The target was acyl carrier protein from *Streptomyces*.

Target sequence: MTDTADRTAPVTAEDIRDWLADRVAFYLEVSADSIPPDVKFVEMGLDSVYAMTMCGDIEDRFELEVEPTIAWDHPTVAALTAHLHDVLGRR

Starting minibinder sequence: SRRRFYFMESKAIQRLIDFLYFLRREFSEEEFEEVLDELEEIIERSKSEREAAREMAHAIRRALNQ

Backbone model:
């Protein structure tokens, strides 16, 4: 559970992956455990409207600005996790 | 001019509203006003920003499929 970690601790790739899976599962109304990390968002039914919503969620959670194309540029949970982890690691 | 909505501090809601206005040419004027009315109702009755954002996304997606 990430709530037991110090708020100043670095965000791990695992934390990002789990959070993204939860957000995608929330929009698609499925279990987060059923979100495949290597399947494209569009193939799971996550359309442009949900992608815009997810961009806002990322900005709210991580205090980042993200391009509206982020879910197409990094089209899977795994790819987007790697991207966000890299961005967050660059101070 | 754009309508004002509650919860505009939520980036998810801000992006949904911005996206709806970006897509306005996909709607007749009447259809667009109906979607805006629905979004206002969702925001007024919603108990959380997270649930409001999901319902708003559903409303926009449904309107685009008409």
């Amino acid at each position: 559970m990430t709530d037991t970690a110090d708020r100043t601790a670095p965000v791990t790739a695992e934390d990002i992956r789990d959070w993204l899976a939860d957000r995608v599962a929330f929009y698609l109304e499925v279990s987060a455990d059923s979100i495949p990390p290597d399947v494209k968002f569009v193939e799971m039914g996550l359309d442009s409207v949900y992608a815009m919503t997810m961009c806002g969620d990322i900005e709210d959670r991580f205090e980042l600005e993200v391009e509206p194309t982020i879910a197409w540029d990094h089209p899977t949970v795994a790819a987007l996790t790697a991207h966000l982890h890299d961005v967050l690691g660059r101070r | 001019s754009r309508r004002r909505f509650y919860f505009m501090e939520s980036k998810a809601i801000q992006r949904l509203i911005d996206f709806l206005y970006f897509l306005r040419r996909e709607f007749s004027e009447e259809e667009f006003e109906e979607v805006l009315d629905e979004l206002e109702e969702i925001i007024e009755r919603s108990k959380s920003e997270r649930e409001a954002a999901r319902e708003m996304a559903h409303a926009i997606r449904r309107a685009l499929n008409q």

All structures and binding outcomes described here were computed predictions, not measurements.

## Trial 1: A12H

After A12H, the binder was predicted to bind far more loosely than the starting design, which served as the first reference. Ala12, in binder helix 1, had rested against target Thr53 and Gly56. With histidine there, no reliable binding arrangement emerged, suggesting that this close approach to a target helix left no room for a ring.

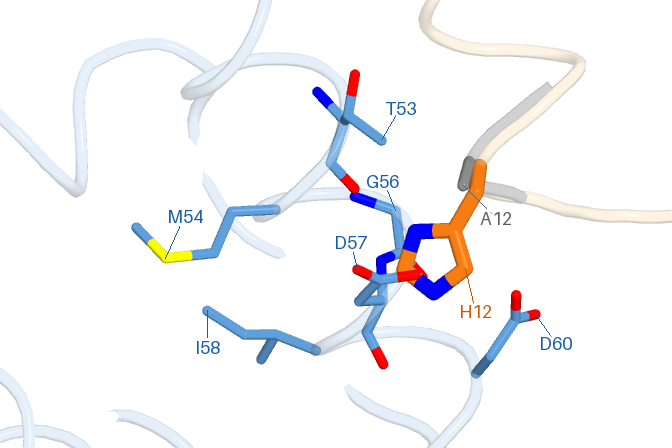
A12H is overlaid on the reference pose near target Thr53 and Gly56, with the old side chain gray, the new one orange and target residues blue. Each close-up shows one of several predicted models, with close polar atoms joined by dashes; the discussion ignores those that don't recur across predictions.

## Trial 2: E51M

The E51M variant's predicted engagement with the target intensified. Position 51, in binder helix 3, lay against target Phe26 both before and after the mutation. Methionine's flexible, nonpolar side chain probably suited the aromatic ring better than a charged carboxylate did. This variant became the reference.

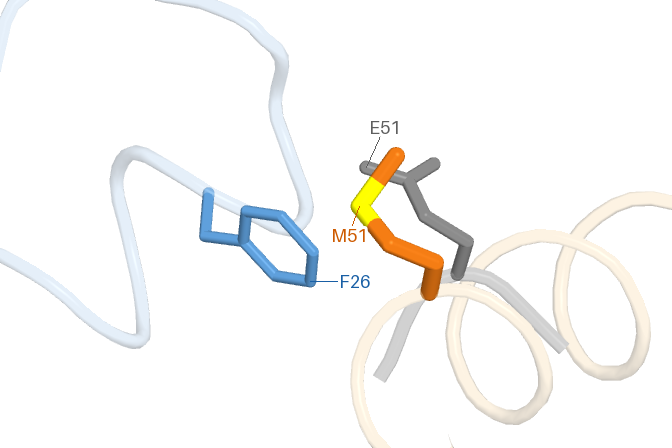
E51M is shown beside target Phe26.

## Trial 3: L64S

The computed binding outcome for L64S, relative to the reference, was a large loss. Leu64 in binder helix 3 had only grazed target Val49, yet the serine variant could not be placed on the target with confidence. So slight a contact did not explain the result, although leucine may have supported the binder's own fold.

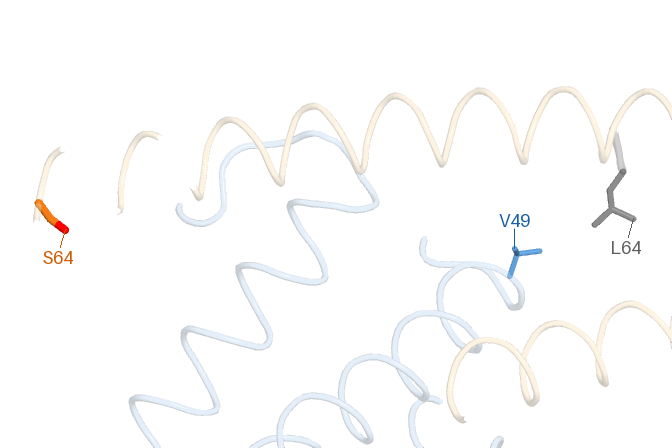
L64S is overlaid on the reference pose near target Val49.

## Trial 4: R54L

In the model, R54L appeared to leave the binder much worse at binding the target. Arg54 in binder helix 3 had hydrogen-bonded to the backbone of target Phe26 and lain against Phe26 and Tyr27. Leucine's side chain cannot donate a hydrogen bond, which may be why the variant had no well-defined pose.

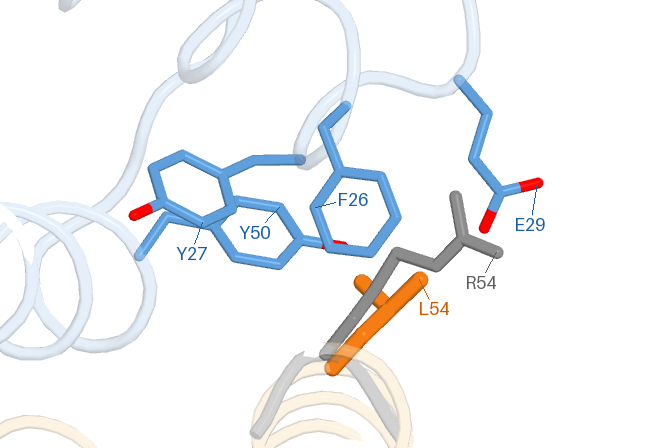
R54L is shown with target Phe26, Tyr27, Glu29 and Tyr50.

## Trial 5: F19K

The predicted verdict on F19K was sharply reduced binding. Phe19 in binder helix 1 had covered target Ser48, Val49 and Met52, whereas lysine gave no dependable complex. A charged amine was probably a poor substitute for an aromatic ring on this largely nonpolar patch.

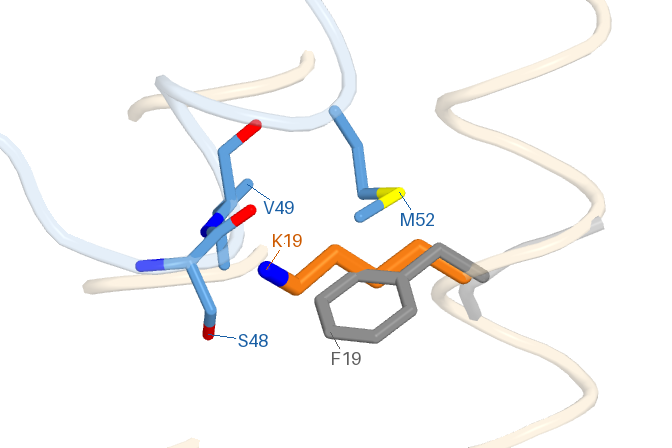
F19K is overlaid on the reference pose near target Ser48, Val49 and Met52.

## Trial 6: R50D

The R50D variant was expected to bind the target more tightly than the reference. Arg50 in binder helix 3 had formed a salt bridge with target Asp22 but also sat close to the like charge of target Arg23. Aspartate paired with Arg23 instead and kept the contact with target Phe26. Turning that repulsion into attraction apparently outweighed both the lost bridge and a new proximity to negatively charged target Asp57. R50D joined E51M in the reference.

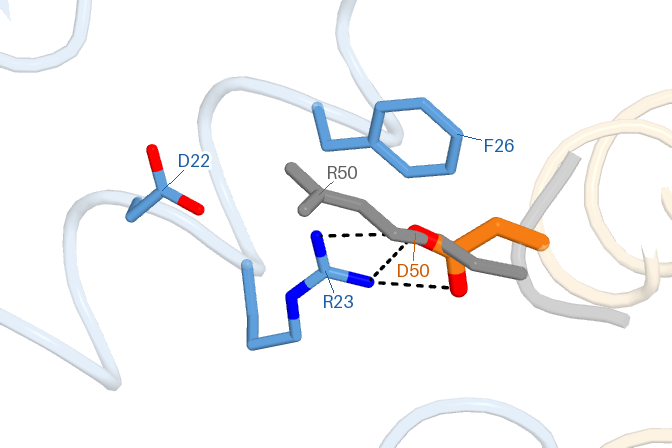
R50D is shown with target Asp22, Arg23 and Phe26.

## Trial 7: R15K

After R15K, the binder was predicted to bind about as before. Arg15 in binder helix 1 had touched target Met52 and Cys55, formed a salt bridge with Glu59 and hydrogen-bonded to the backbone of Val66. Lysine lost the hydrogen bond but kept the bridge, lying along target Cys55, Gly56 and Glu59. The positive charge therefore seemed the more important feature. The reference retained Arg15.

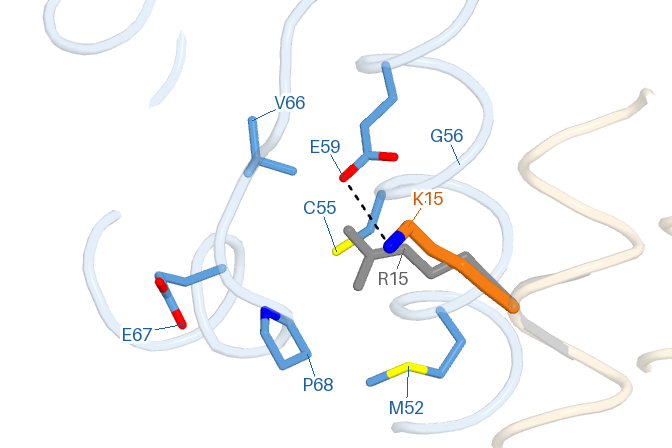
R15K is shown with target residues including Met52, Cys55, Glu59 and Val66.

## Trial 8: R54Q

The R54Q variant's modelled engagement with the target faded markedly. In the reference, binder Arg54 contacted target Phe26, Tyr27 and Glu29 and donated its hydrogen bond to the Phe26 backbone. Glutamine can also donate hydrogen bonds, but it yielded no trustworthy pose, perhaps because it lacks arginine's reach and charge.

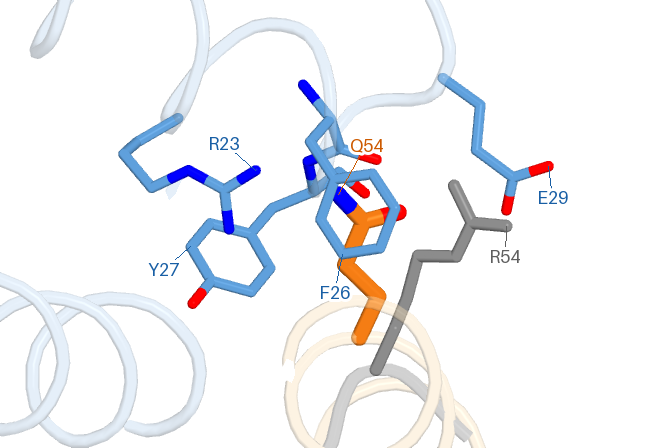
R54Q is overlaid on the reference pose near target Arg23, Phe26, Tyr27 and Glu29.

## Trial 9: R61F

Against the reference, the predicted binding outcome for R61F was a heavy loss. Arg61 in binder helix 3 had stretched across target Asp47, Val49 and Tyr50, forming a salt bridge with Asp47 and a hydrogen bond with Tyr50. Phenylalanine can supply neither polar interaction, a plausible reason that the variant's placement became uncertain.

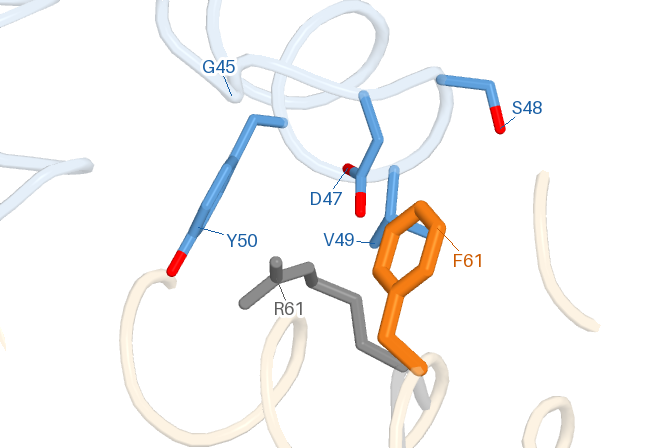
R61F is overlaid on the reference pose near target Asp47, Val49 and Tyr50.

## Trial 10: R15E

In the model, R15E appeared to make the binder far poorer at binding the target. The mutation put a negative charge where binder Arg15 had paired with target Glu59, and no convincing complex resulted. Repulsion was the likely cause, consistent with the earlier tolerance of lysine.

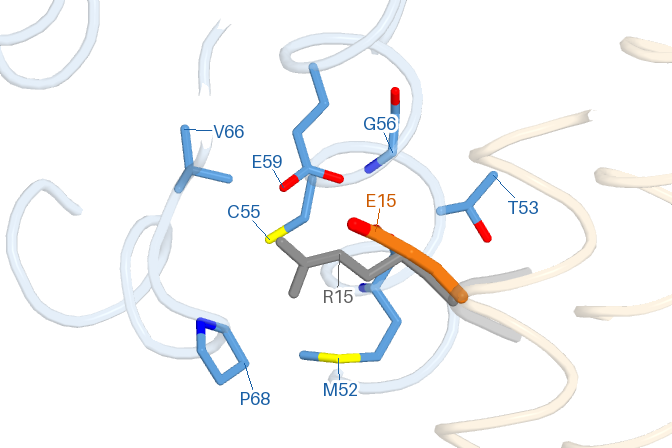
R15E is overlaid on the reference pose near target Cys55, Glu59 and Val66.

## Trial 11: K11V

The computed verdict on K11V was greatly reduced binding. Lys11 in binder helix 1 had contacted target Gly56, Glu59 and Asp60, with a backbone hydrogen bond to Asp60. Valine touched the same residues but lacked that bond. Losing a positive charge beside acidic residues may also have contributed, as may valine's weaker tendency to form helices.

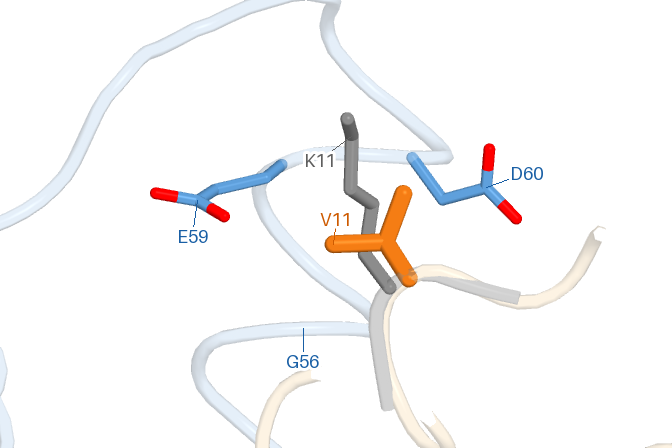
K11V is shown with target Gly56, Glu59 and Asp60.

## Trial 12: R54H

The R54H variant was expected to bind much more weakly than the reference. Binder Arg54 had spanned target Phe26, Tyr27 and Glu29, but histidine left the binding geometry unresolved. Like leucine and glutamine, it is shorter than arginine and usually uncharged, so it probably could not reproduce those contacts and the bond to the Phe26 backbone.

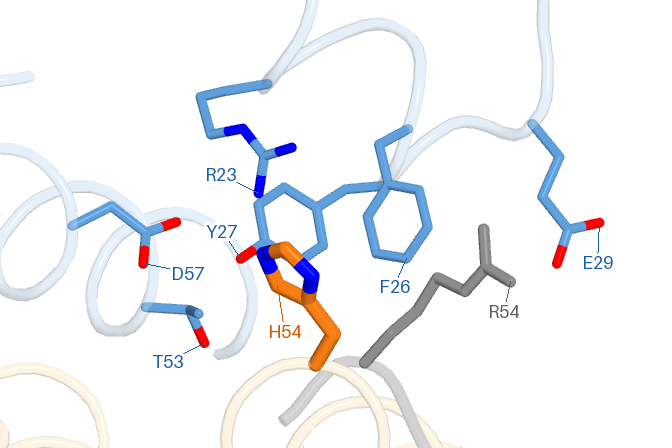
R54H is shown with target residues including Phe26, Tyr27 and Glu29.

## Trial 13: D50N

After D50N, the binder was predicted to hold the target far more loosely. Asparagine resembles binder Asp50 in shape but cannot form its salt bridge with target Arg23, and the variant had no reliable pose. This pointed to a role for the negative charge. The earlier arginine may have been tolerated because it had a bridge of its own, to target Asp22.

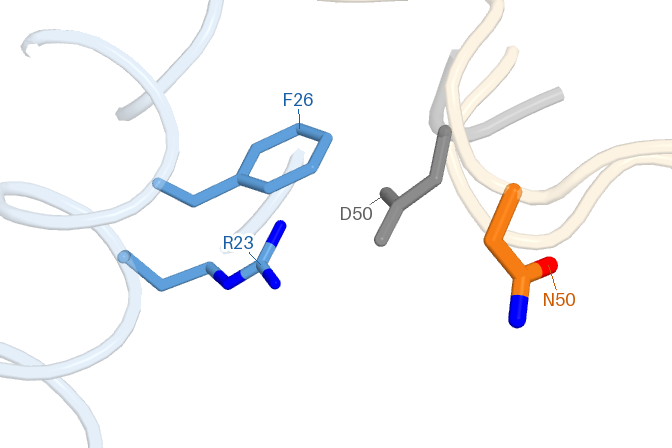
D50N is overlaid on the reference pose near target Arg23 and Phe26.

## Trial 14: F19L

The F19L variant's predicted engagement with the target fell steeply. Leucine preserved binder Phe19's contacts with target Val49 and Met52 but no longer reached Ser48. Nonpolar character alone thus seemed insufficient without the broad surface of the ring.

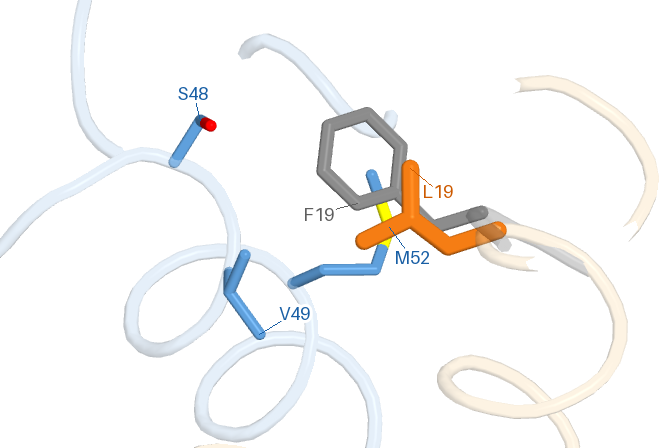
F19L is shown with target Ser48, Val49 and Met52.

## Trial 15: F19V

The modelled binding outcome for F19V was a large loss relative to the reference. Valine, smaller still than leucine, gave no credible placement on the target. It presumably could not fill the space that binder Phe19 occupied over target Ser48, Val49 and Met52.

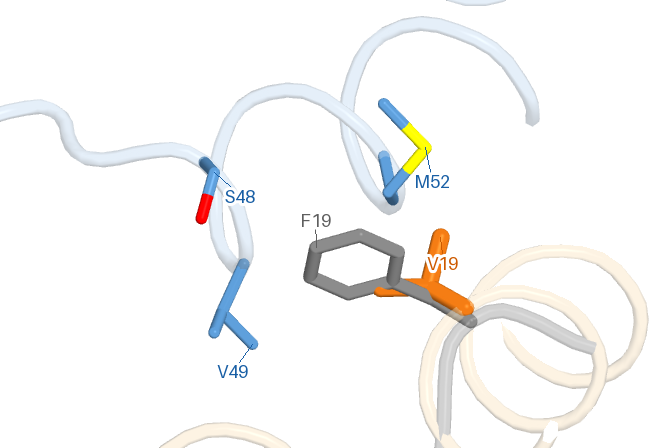
F19V is overlaid on the reference pose near target Ser48, Val49 and Met52.

## Trial 16: H58Q

In the model, H58Q appeared to leave the binder better at binding the target. His58 in binder helix 3 had hydrogen-bonded to target Glu29 and Tyr50, whereas glutamine bonded only to Glu29. The contacts alone did not explain the gain, though the flexible amide may have met Glu29 at a better angle. H58Q was carried into the reference.

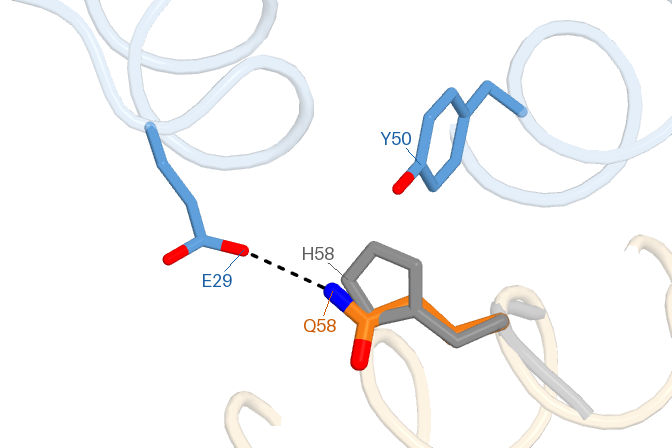
H58Q is shown with target Glu29 and Tyr50.

## Final design and target preferences

The best design combined E51M, R50D and H58Q. Its interface was modelled with confidence, and it was predicted to bind far better than the starting design.

Final sequence: SRRRFYFMESKAIQRLIDFLYFLRREFSEEEFEEVLDELEEIIERSKSEDMAAREMAQAIRRALNQ

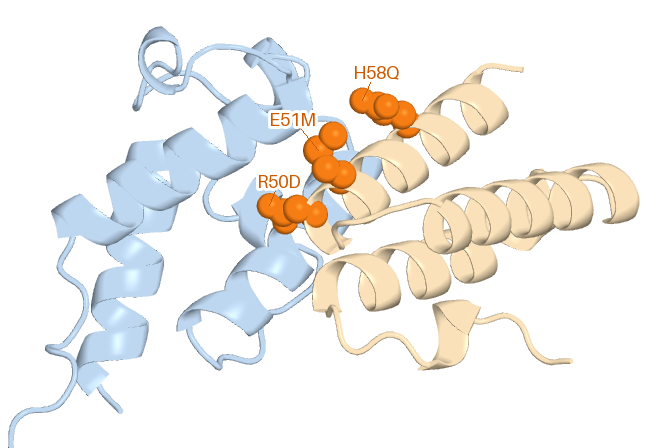
The whole final complex is shown with the target pale blue, the binder pale orange and the side chains changed by R50D, E51M and H58Q as orange spheres.

On binder helix 1, the predictions favored lysine at position 11 and arginine or lysine at 15, facing the acidic patch of target Glu59 and Asp60. They also favored a small alanine at 12 against target Thr53 and Gly56, and phenylalanine at 19 over target Ser48, Val49 and Met52.

On binder helix 3, they favored aspartate at 50 opposite target Arg23, nonpolar methionine at 51 against target Phe26, and glutamine at 58 as a donor to target Glu29. Arginine was preferred at 54, where it reached the target Phe26 backbone, and at 61, where it engaged target Asp47 and Tyr50. Binder Leu16, Ala57 and Ile60 added nonpolar contacts but were not varied.

The predictions argued against adding bulk at binder position 12, shrinking or charging the side chain at 19, reversing the charge at 15, or removing it at 11, 50, 54 or 61. They also disfavored replacing binder Leu64 with a small polar residue, even though it scarcely met the target.